# Side-chain edits in a minibinder against GldH

Target, the gliding motility lipoprotein GldH from Bacteroidota: MKKVVYVLFLFVSVSFAQDLKWDSSALINAEFIIDAVHTKDGVNYELSATGEAGPYGRVYLSYVFTNHNDSMESGEFTGFIWTQMEEEIIKGTTQGVYRKQGKVFKMYALDNLTNEKTYIVSGIADFVNKTLKFKASEVKE

Starting design, a 67-residue minibinder: SKLARKFFKKMQSKGQSIEEAIDGMMKILEEFLKDVDDPERKKSINEFLDALKDNKKSLKEKGIIKN

A model of the two together, with the target as the first chain:
Amino acid sequence: MKKVVYVLFLFVSVSFAQDLKWDSSALINAEFIIDAVHTKDGVNYELSATGEAGPYGRVYLSYVFTNHNDSMESGEFTGFIWTQMEEEIIKGTTQGVYRKQGKVFKMYALDNLTNEKTYIVSGIADFVNKTLKFKASEVKE
Amino acid sequence: SKLARKFFKKMQSKGQSIEEAIDGMMKILEEFLKDVDDPERKKSINEFLDALKDNKKSLKEKGIIKN
Repeated sequence: MKKVVYVLFLFVSVSFAQDLKWDSSALINAEFIIDAVHTKDGVNYELSATGEAGPYGRVYLSYVFTNHNDSMESGEFTGFIWTQMEEEIIKGTTQGVYRKQGKVFKMYALDNLTNEKTYIVSGIADFVNKTLKFKASEVKE
Repeated sequence: SKLARKFFKKMQSKGQSIEEAIDGMMKILEEFLKDVDDPERKKSINEFLDALKDNKKSLKEKGIIKN
């Protein structure tokens, strides 16, 4: 049984977002589709996206990426996220940085939610395929 | 955590500079690193710290923040 489970899951992502390096955790895998990207000045890029974030269900996000050079090699981003779970609305703020890695952008952030949870987030923005993919780990104190 | 909550409250106020945001995030991550035993989580936190340091260096080189 364990041999079959390990072989199957090494090359096929399971729906519970298990990572062989992370054995077990409250790790959240979130996948978003970029809905739009706008800029008025070539420095600040406004991005909206919709996606699924594990126990939070469907999440909407609004980020501003700041580019301090023409190549967008690195910069900061901030933003807001929110979801509605039945009658409850949970909101959050995001503070982070990014750097270009080939055709994608590696992102790192701290998220703070109105349910008093804080997350350390890493992820990849793929503007060619219009996706954001995140892994979030709750900071517990 | 008191440190993280203080940082986020300050980030919601007007006038927060990018240098203060980067420094605050680094401080929070350094505190978390003290309590993390999982090697993969440690690696992720260190990568985040490295990215913050690189961004701060780039901002200084571009004259956006002071040396």

The site lay mainly on the target's β-strands, where Val97, Tyr108, Leu110 and Ile120 formed a hydrophobic patch bordered by polar residues, including Glu76, Gln95, Arg99, Lys135 and Ser137. The binder covered it with three helices, with helix 3 running across the patch. All structures and outcomes described here were computational predictions, and none came from an assay.

## L52F

L52F seemed to hurt predicted binding severely. Leu52, in binder helix 3, had rested against target Val97, and with phenylalanine there the binder could not be placed reliably. The rigid ring was probably too bulky for a space that suited leucine.

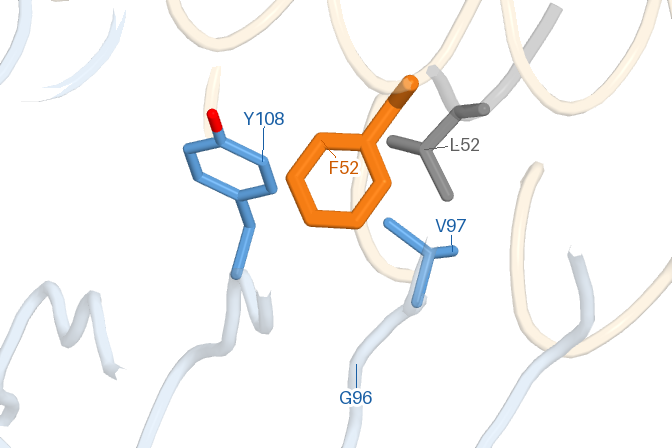
L52F near target Gly96, Val97 and Tyr108, with the old side chain in gray, the new one in orange and target residues in blue. Here and below, any dashes link polar atoms that lie close in one sampled model; the text follows the consensus of the predictions, so the two can differ.

## S44M

Against the starting design, S44M had a large advantage in predicted binding. Ser44 in helix 3 had touched target Trp22, whereas methionine reached Ile120 and Ser137, plausibly extending the hydrophobic interface with its long, flexible side chain.

Binder Glu40 also gained a salt bridge to target Lys135, and binder Asn55 exchanged contact with target Val97 for hydrogen bonds to Arg99 and the Tyr98 backbone. Binder Phe48 lost contact with target Ile120. This candidate became the best design so far.

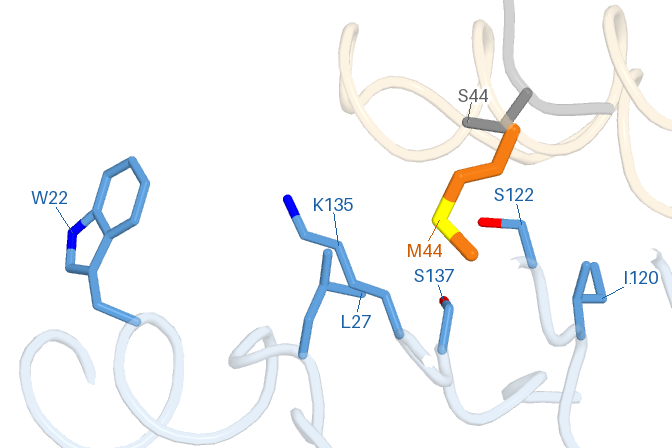
S44M with target Trp22, Ile120, Lys135 and Ser137.

## M11T

With M11T, predicted affinity stayed near that of the best design so far, and the edit was not kept. Threonine in helix 1 touched target Gln95, as methionine had. Contacts from binder Ser1 to target Glu141 and from binder Phe8 to target Asp111 disappeared at little apparent cost.

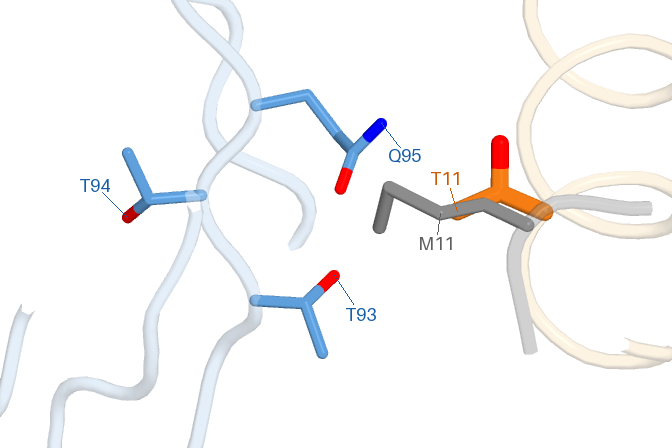
M11T beside target Thr93, Thr94 and Gln95.

## R41Q+M44E

R41Q+M44E appeared to leave predicted affinity lower. In helix 3, Arg41 had hydrogen-bonded to target Ser137, which glutamine only grazed. Binder Glu44 bonded to target Ser122 but gave up methionine's contacts with Ile120 and Ser137. The binder shifted, and its Glu40 salt bridge broke. A charge beside the hydrophobic patch may have been costly, although the edits were not separated.

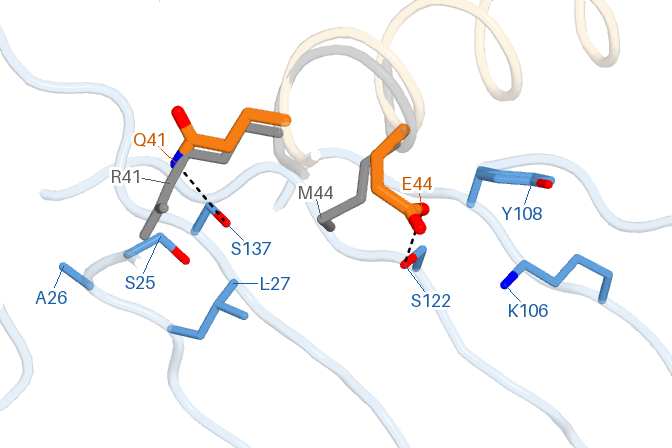
R41Q+M44E with target Ser25, Leu27, Tyr108, Ser122 and Ser137.

## E40L+E47M

E40L+E47M seemed very harmful to modelled binding. These helix 3 glutamates had formed a salt bridge with target Lys135 and lain against target Tyr108, respectively. With both made hydrophobic, no dependable binding arrangement emerged. Losing negative charge may have mattered, but neither edit could be blamed alone.

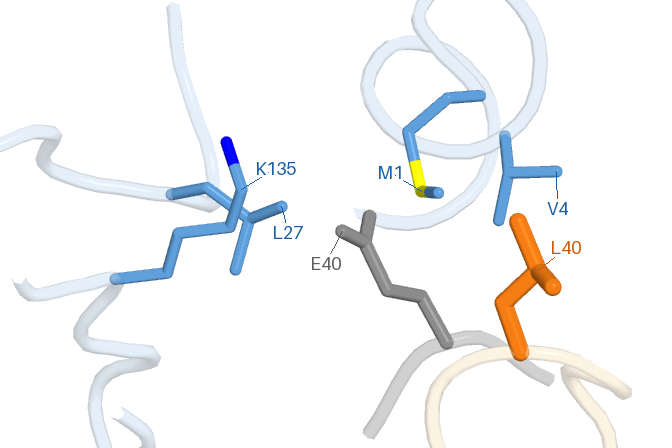
E40L with target Met1, Val4, Leu27 and Lys135.

## E47K

Between E47K and the best design so far, predicted binding heavily favored the latter. Binder Glu47 had leaned on target Tyr108, and the lysine candidate had no well-defined position on the target. Lysine also offers a long aliphatic stem, so the reversed charge was a likely cause.

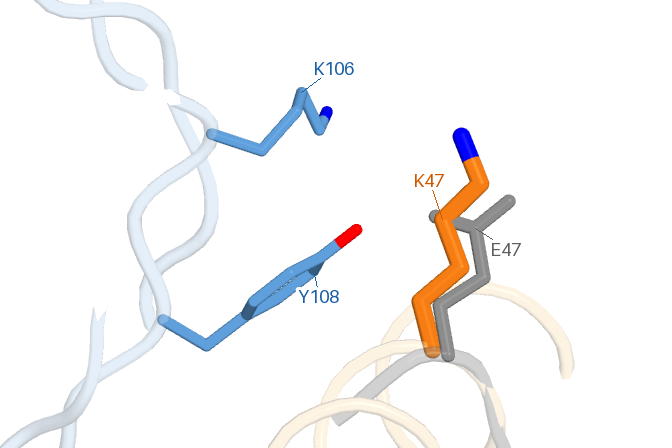
E47K laid onto the earlier design's pose, near target Lys106 and Tyr108.

## E40I+A51S

Predicted affinity diminished with E40I+A51S. In helix 3, isoleucine lost Glu40's salt bridge to target Lys135 and found no lasting partner, while Ser51 kept alanine's contact with target Tyr108. New hydrogen bonds from binder Asp54 and Ser58 to target Arg99 did not compensate. Either the missing charge or a hydroxyl against the aromatic ring could have been responsible.

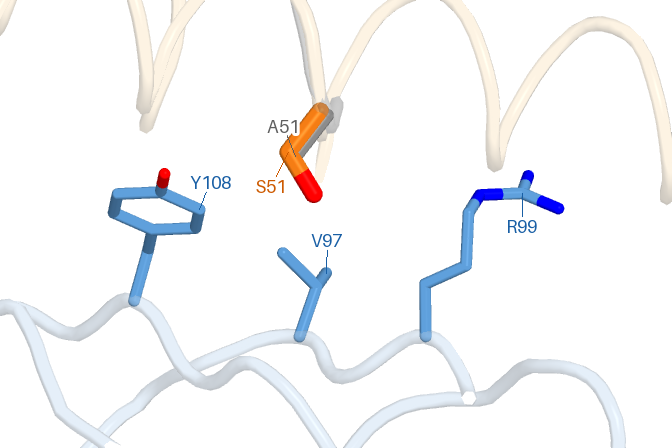
A51S with target Val97, Arg99 and Tyr108.

## F48Y+K62F

F48Y+K62F appeared to leave computed affinity far lower. In helix 3, Phe48 had sat among target Val97, Tyr108, Ala109 and Leu110, and Lys62 had touched target Asn69 at the rim. The candidate yielded no trustworthy pose. Burying a tyrosine hydroxyl in the hydrophobic center was a plausible penalty, though K62F may have contributed.

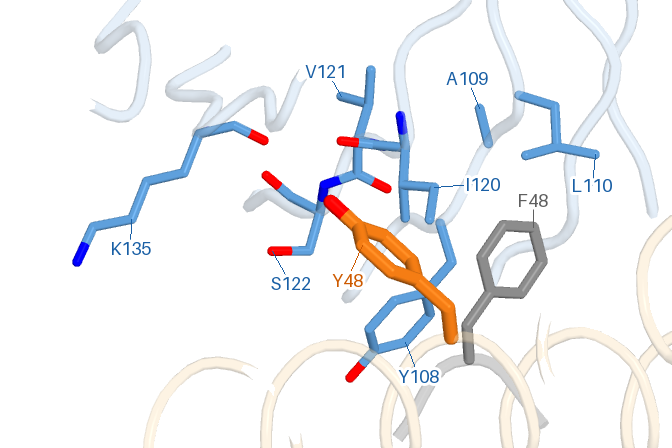
F48Y laid onto the earlier design's pose, among target Tyr108, Ala109, Leu110 and Ile120.

## I18V+M25Q

I18V+M25Q seemed not to matter for predicted binding and was not carried forward. In helix 2, Val18 preserved isoleucine's contact with target Glu76. Binder Gln25 still met target Gln95 and Leu110, though no longer Gly96. Being similar in length, glutamine may have replaced much of methionine's packing.

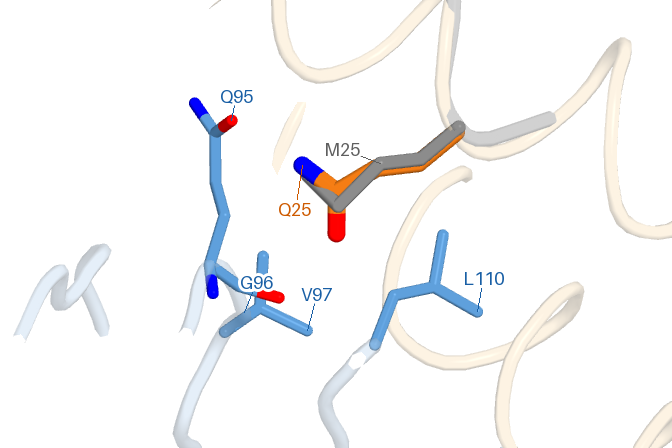
M25Q with target Gln95, Gly96, Val97 and Leu110.

## M11V

M11V roughly tied with the best design so far in predicted binding and was not kept. Valine maintained the contact with target Gln95, and binder Ser1 and Phe8 lost the same contacts as with M11T. This helix 1 position apparently did not need methionine's length.

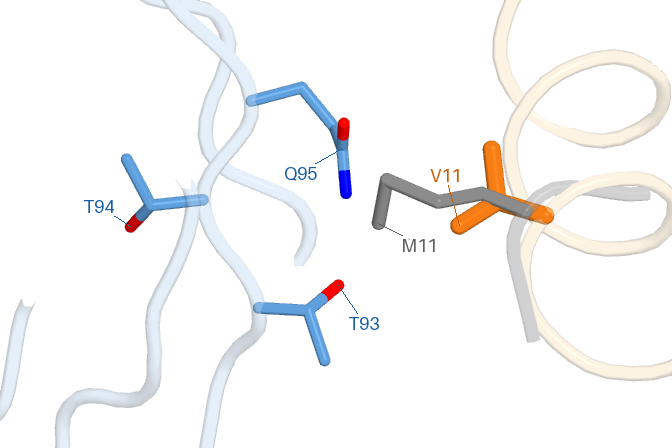
M11V beside target Thr93, Thr94 and Gln95.

## E47F

Predicted affinity fell sharply with E47F. Where binder Glu47 had met target Tyr108, phenylalanine might have offered ring stacking, but no reliable complex was obtained. Together with the lysine and methionine candidates, this suggested a preference for glutamate's negative charge, which the Tyr108 contact alone did not explain.

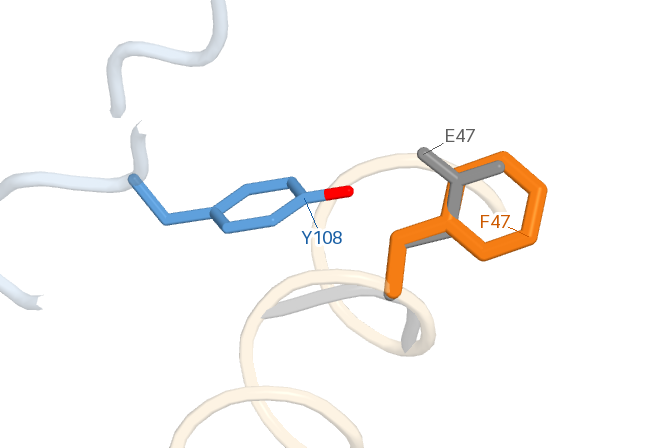
E47F laid onto the earlier design's pose, next to target Tyr108.

## I18Y+R41M

I18Y+R41M appeared to lower modelled affinity. Binder position 18 moved from target Glu76 to His68. Binder Met41 touched target Trp22 and Ser137 but lacked arginine's hydrogen bond, and the salt bridge from binder Glu40 to target Lys135 was lost. Weaker polar anchoring may have caused the decline, although the bulkier tyrosine could not be excluded.

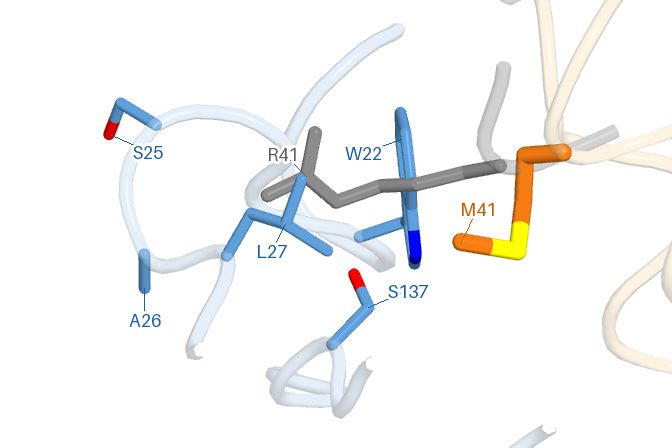
R41M with target Trp22, Ser25, Leu27 and Ser137.

## A21M+S58E

A21M+S58E seemed to help predicted binding. Ala21 in helix 2 had scarcely reached target Gln95, whereas methionine lay against both Gln95 and Glu76. Ser58 in helix 3 had only brushed target Ser74 and Arg99, whereas glutamate hydrogen-bonded to the former and formed a salt bridge with the latter. Binder Phe8 traded target Asp111 for Thr118, and binder Lys62 drew away from target Asn69.

Both longer side chains apparently closed gaps, so neither could take sole credit. This candidate, which retained S44M, became the best design so far.

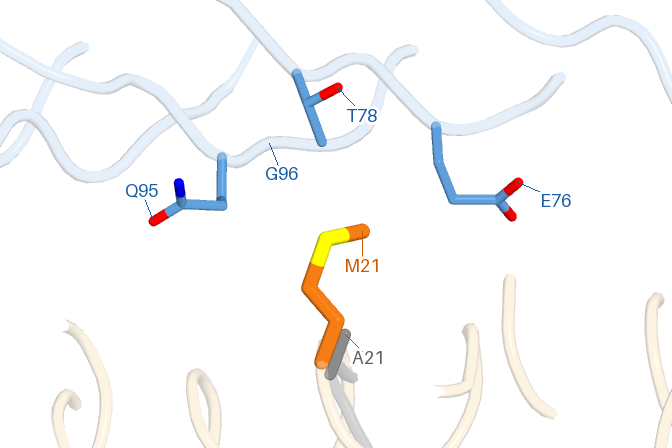
A21M with target Glu76, Thr78, Gln95 and Gly96.

## R41Q+N55Y

Compared with the new best design so far, R41Q+N55Y was about even in predicted binding and was not adopted. Binder Gln41 kept a hydrogen bond to target Ser137 and added one to the Glu138 backbone, but lost arginine's contacts with Ser25 and Leu27. Binder Tyr55 spread over target Ser74, Gly75, Glu76 and Val97, bonding to Glu76 in place of Gly75 and Arg99. The binder's Glu40 salt bridge also disappeared, so it was either dispensable here or offset by the gains.

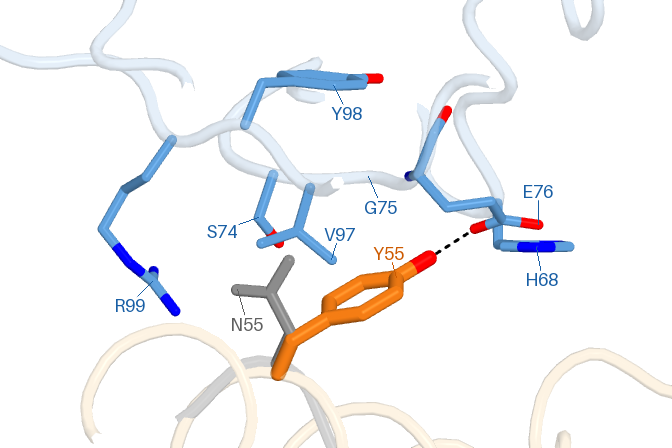
N55Y with target Ser74, Gly75, Glu76, Val97 and Arg99.

## K62S

Predicted affinity was essentially retained with K62S, which was not carried forward. Lys62, at the end of helix 3, had only skimmed target Asn69, and serine made no persistent contact. There was apparently little to lose at this edge.

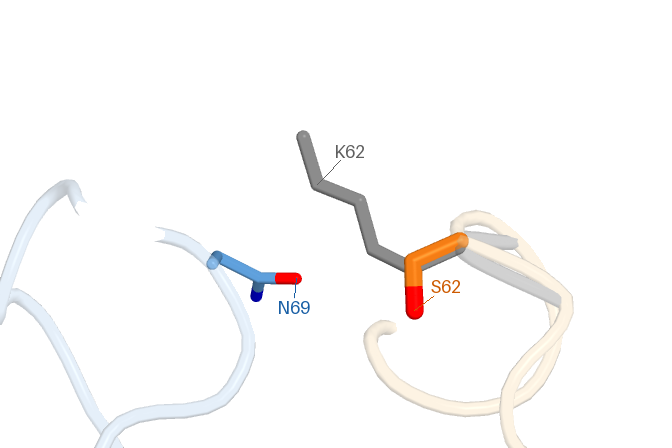
K62S near target Asn69.

## N55V

N55V appeared to leave computed affinity where it was, and the binder kept Asn55. Valine gave up hydrogen bonds to target Arg99 and the Gly75 backbone but fitted against Gly75 and Val97. That packing, with a new salt bridge from binder Asp54 to target Arg99, may have balanced the loss.

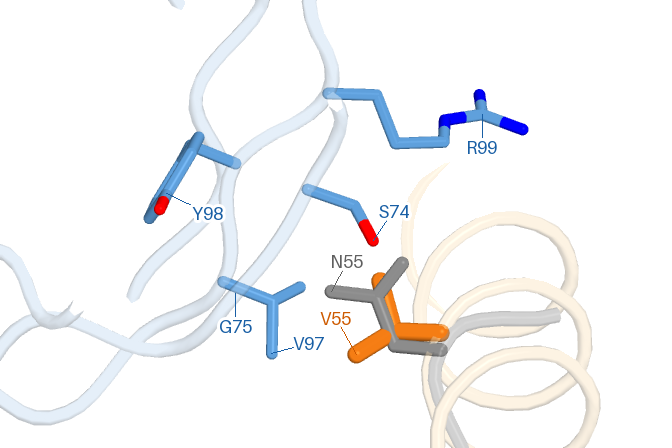
N55V with target Gly75, Val97 and Arg99.

## I28E

I28E seemed to damage predicted binding greatly. Ile28 in helix 2 had covered target Leu110, whereas glutamate held no stable contact, and binder Phe8 lost touch with target Thr118. The edit probably both removed hydrophobic packing and brought a poorly solvated charge to the patch.

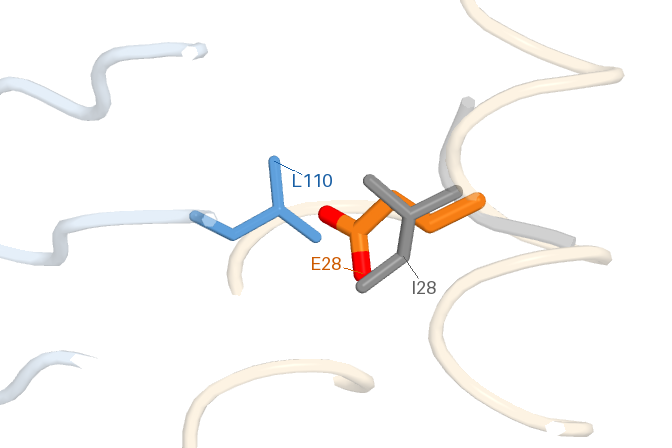
I28E beside target Leu110.

## L29M+I64Y

Neither L29M+I64Y nor the best design so far had a clear advantage in predicted binding, and the pair was not kept. Met29 in helix 2 added target Leu110 to leucine's contact with Ile120, while binder Phe48 lost its own Leu110 contact. Tyr64, in the binder's terminal loop, stayed against target His68 and added a hydrogen bond to its backbone. Packing may simply have been redistributed.

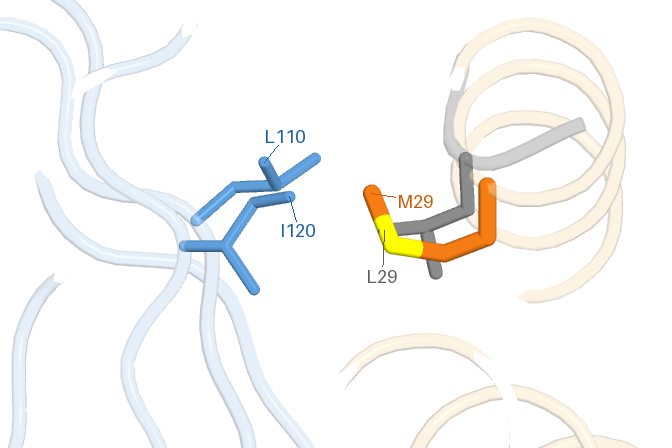
L29M with target Leu110 and Ile120.

## I18Q

Modelled affinity held about steady with I18Q, which was not adopted. Glutamine in helix 2 replaced isoleucine's packing against target Glu76 with a hydrogen bond, and binder Asn55 and Glu58 gained contacts with target His68. Competition from water may have limited the value of hydrogen bonds at this rim.

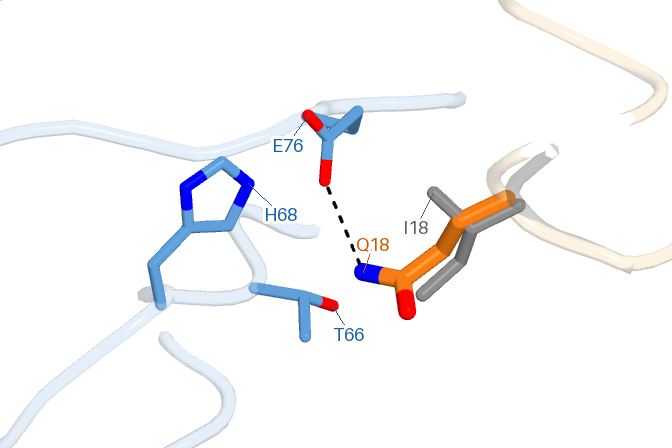
I18Q with target Thr66, His68 and Glu76.

## A21M+S44M+S58E

The best design overall carried A21M+S44M+S58E. Its predicted binding was far better than that of the starting design, and its interface was modelled with confidence.

Final sequence: SKLARKFFKKMQSKGQSIEEMIDGMMKILEEFLKDVDDPERKKMINEFLDALKDNKKELKEKGIIKN

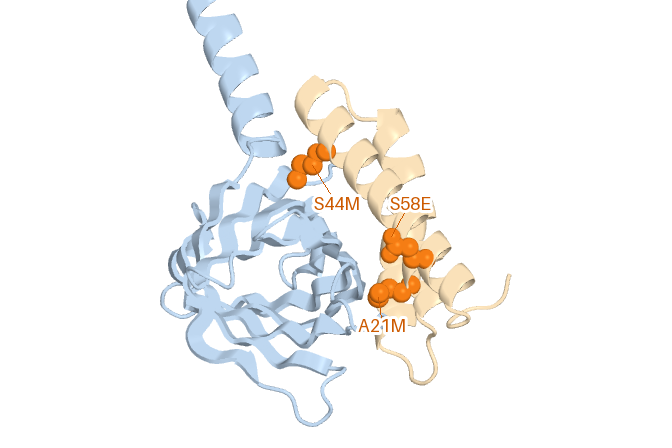
The whole final complex, with the target in pale blue, the binder in pale orange and the side chains changed by A21M+S44M+S58E as orange spheres.

## What the predictions favored against GldH

The predictions favored a hydrophobic binder surface over target Val97, Tyr108, Leu110 and Ile120. Binder Ile28, Met44, Phe48 and Leu52 lay at its center, supported by Phe8, Leu29, Phe32 and Ile45. The clearest single gain came from replacing serine at position 44 with a long, nonpolar side chain that reached target Ile120.

Around that center, they favored side chains long enough to meet the polar rim. Binder Met21, against target Glu76 and Gln95, and binder Glu58, facing target Ser74 and Arg99, helped as a pair. Glutamate was strongly preferred at binder position 47. Combined edits suggested, less firmly, an acid at 40 near target Lys135 and a hydrogen-bonding residue at 41 near target Ser137. Binder positions 11, 18, 25, 29, 55, 62 and 64 each tolerated some change without a gain, even where new hydrogen bonds formed.

The predictions argued against a charge at binder position 28, an aromatic ring at 52, and lysine or phenylalanine at 47. Glutamate at 44 and tyrosine at 48 also looked best avoided, although each was tested only alongside another edit.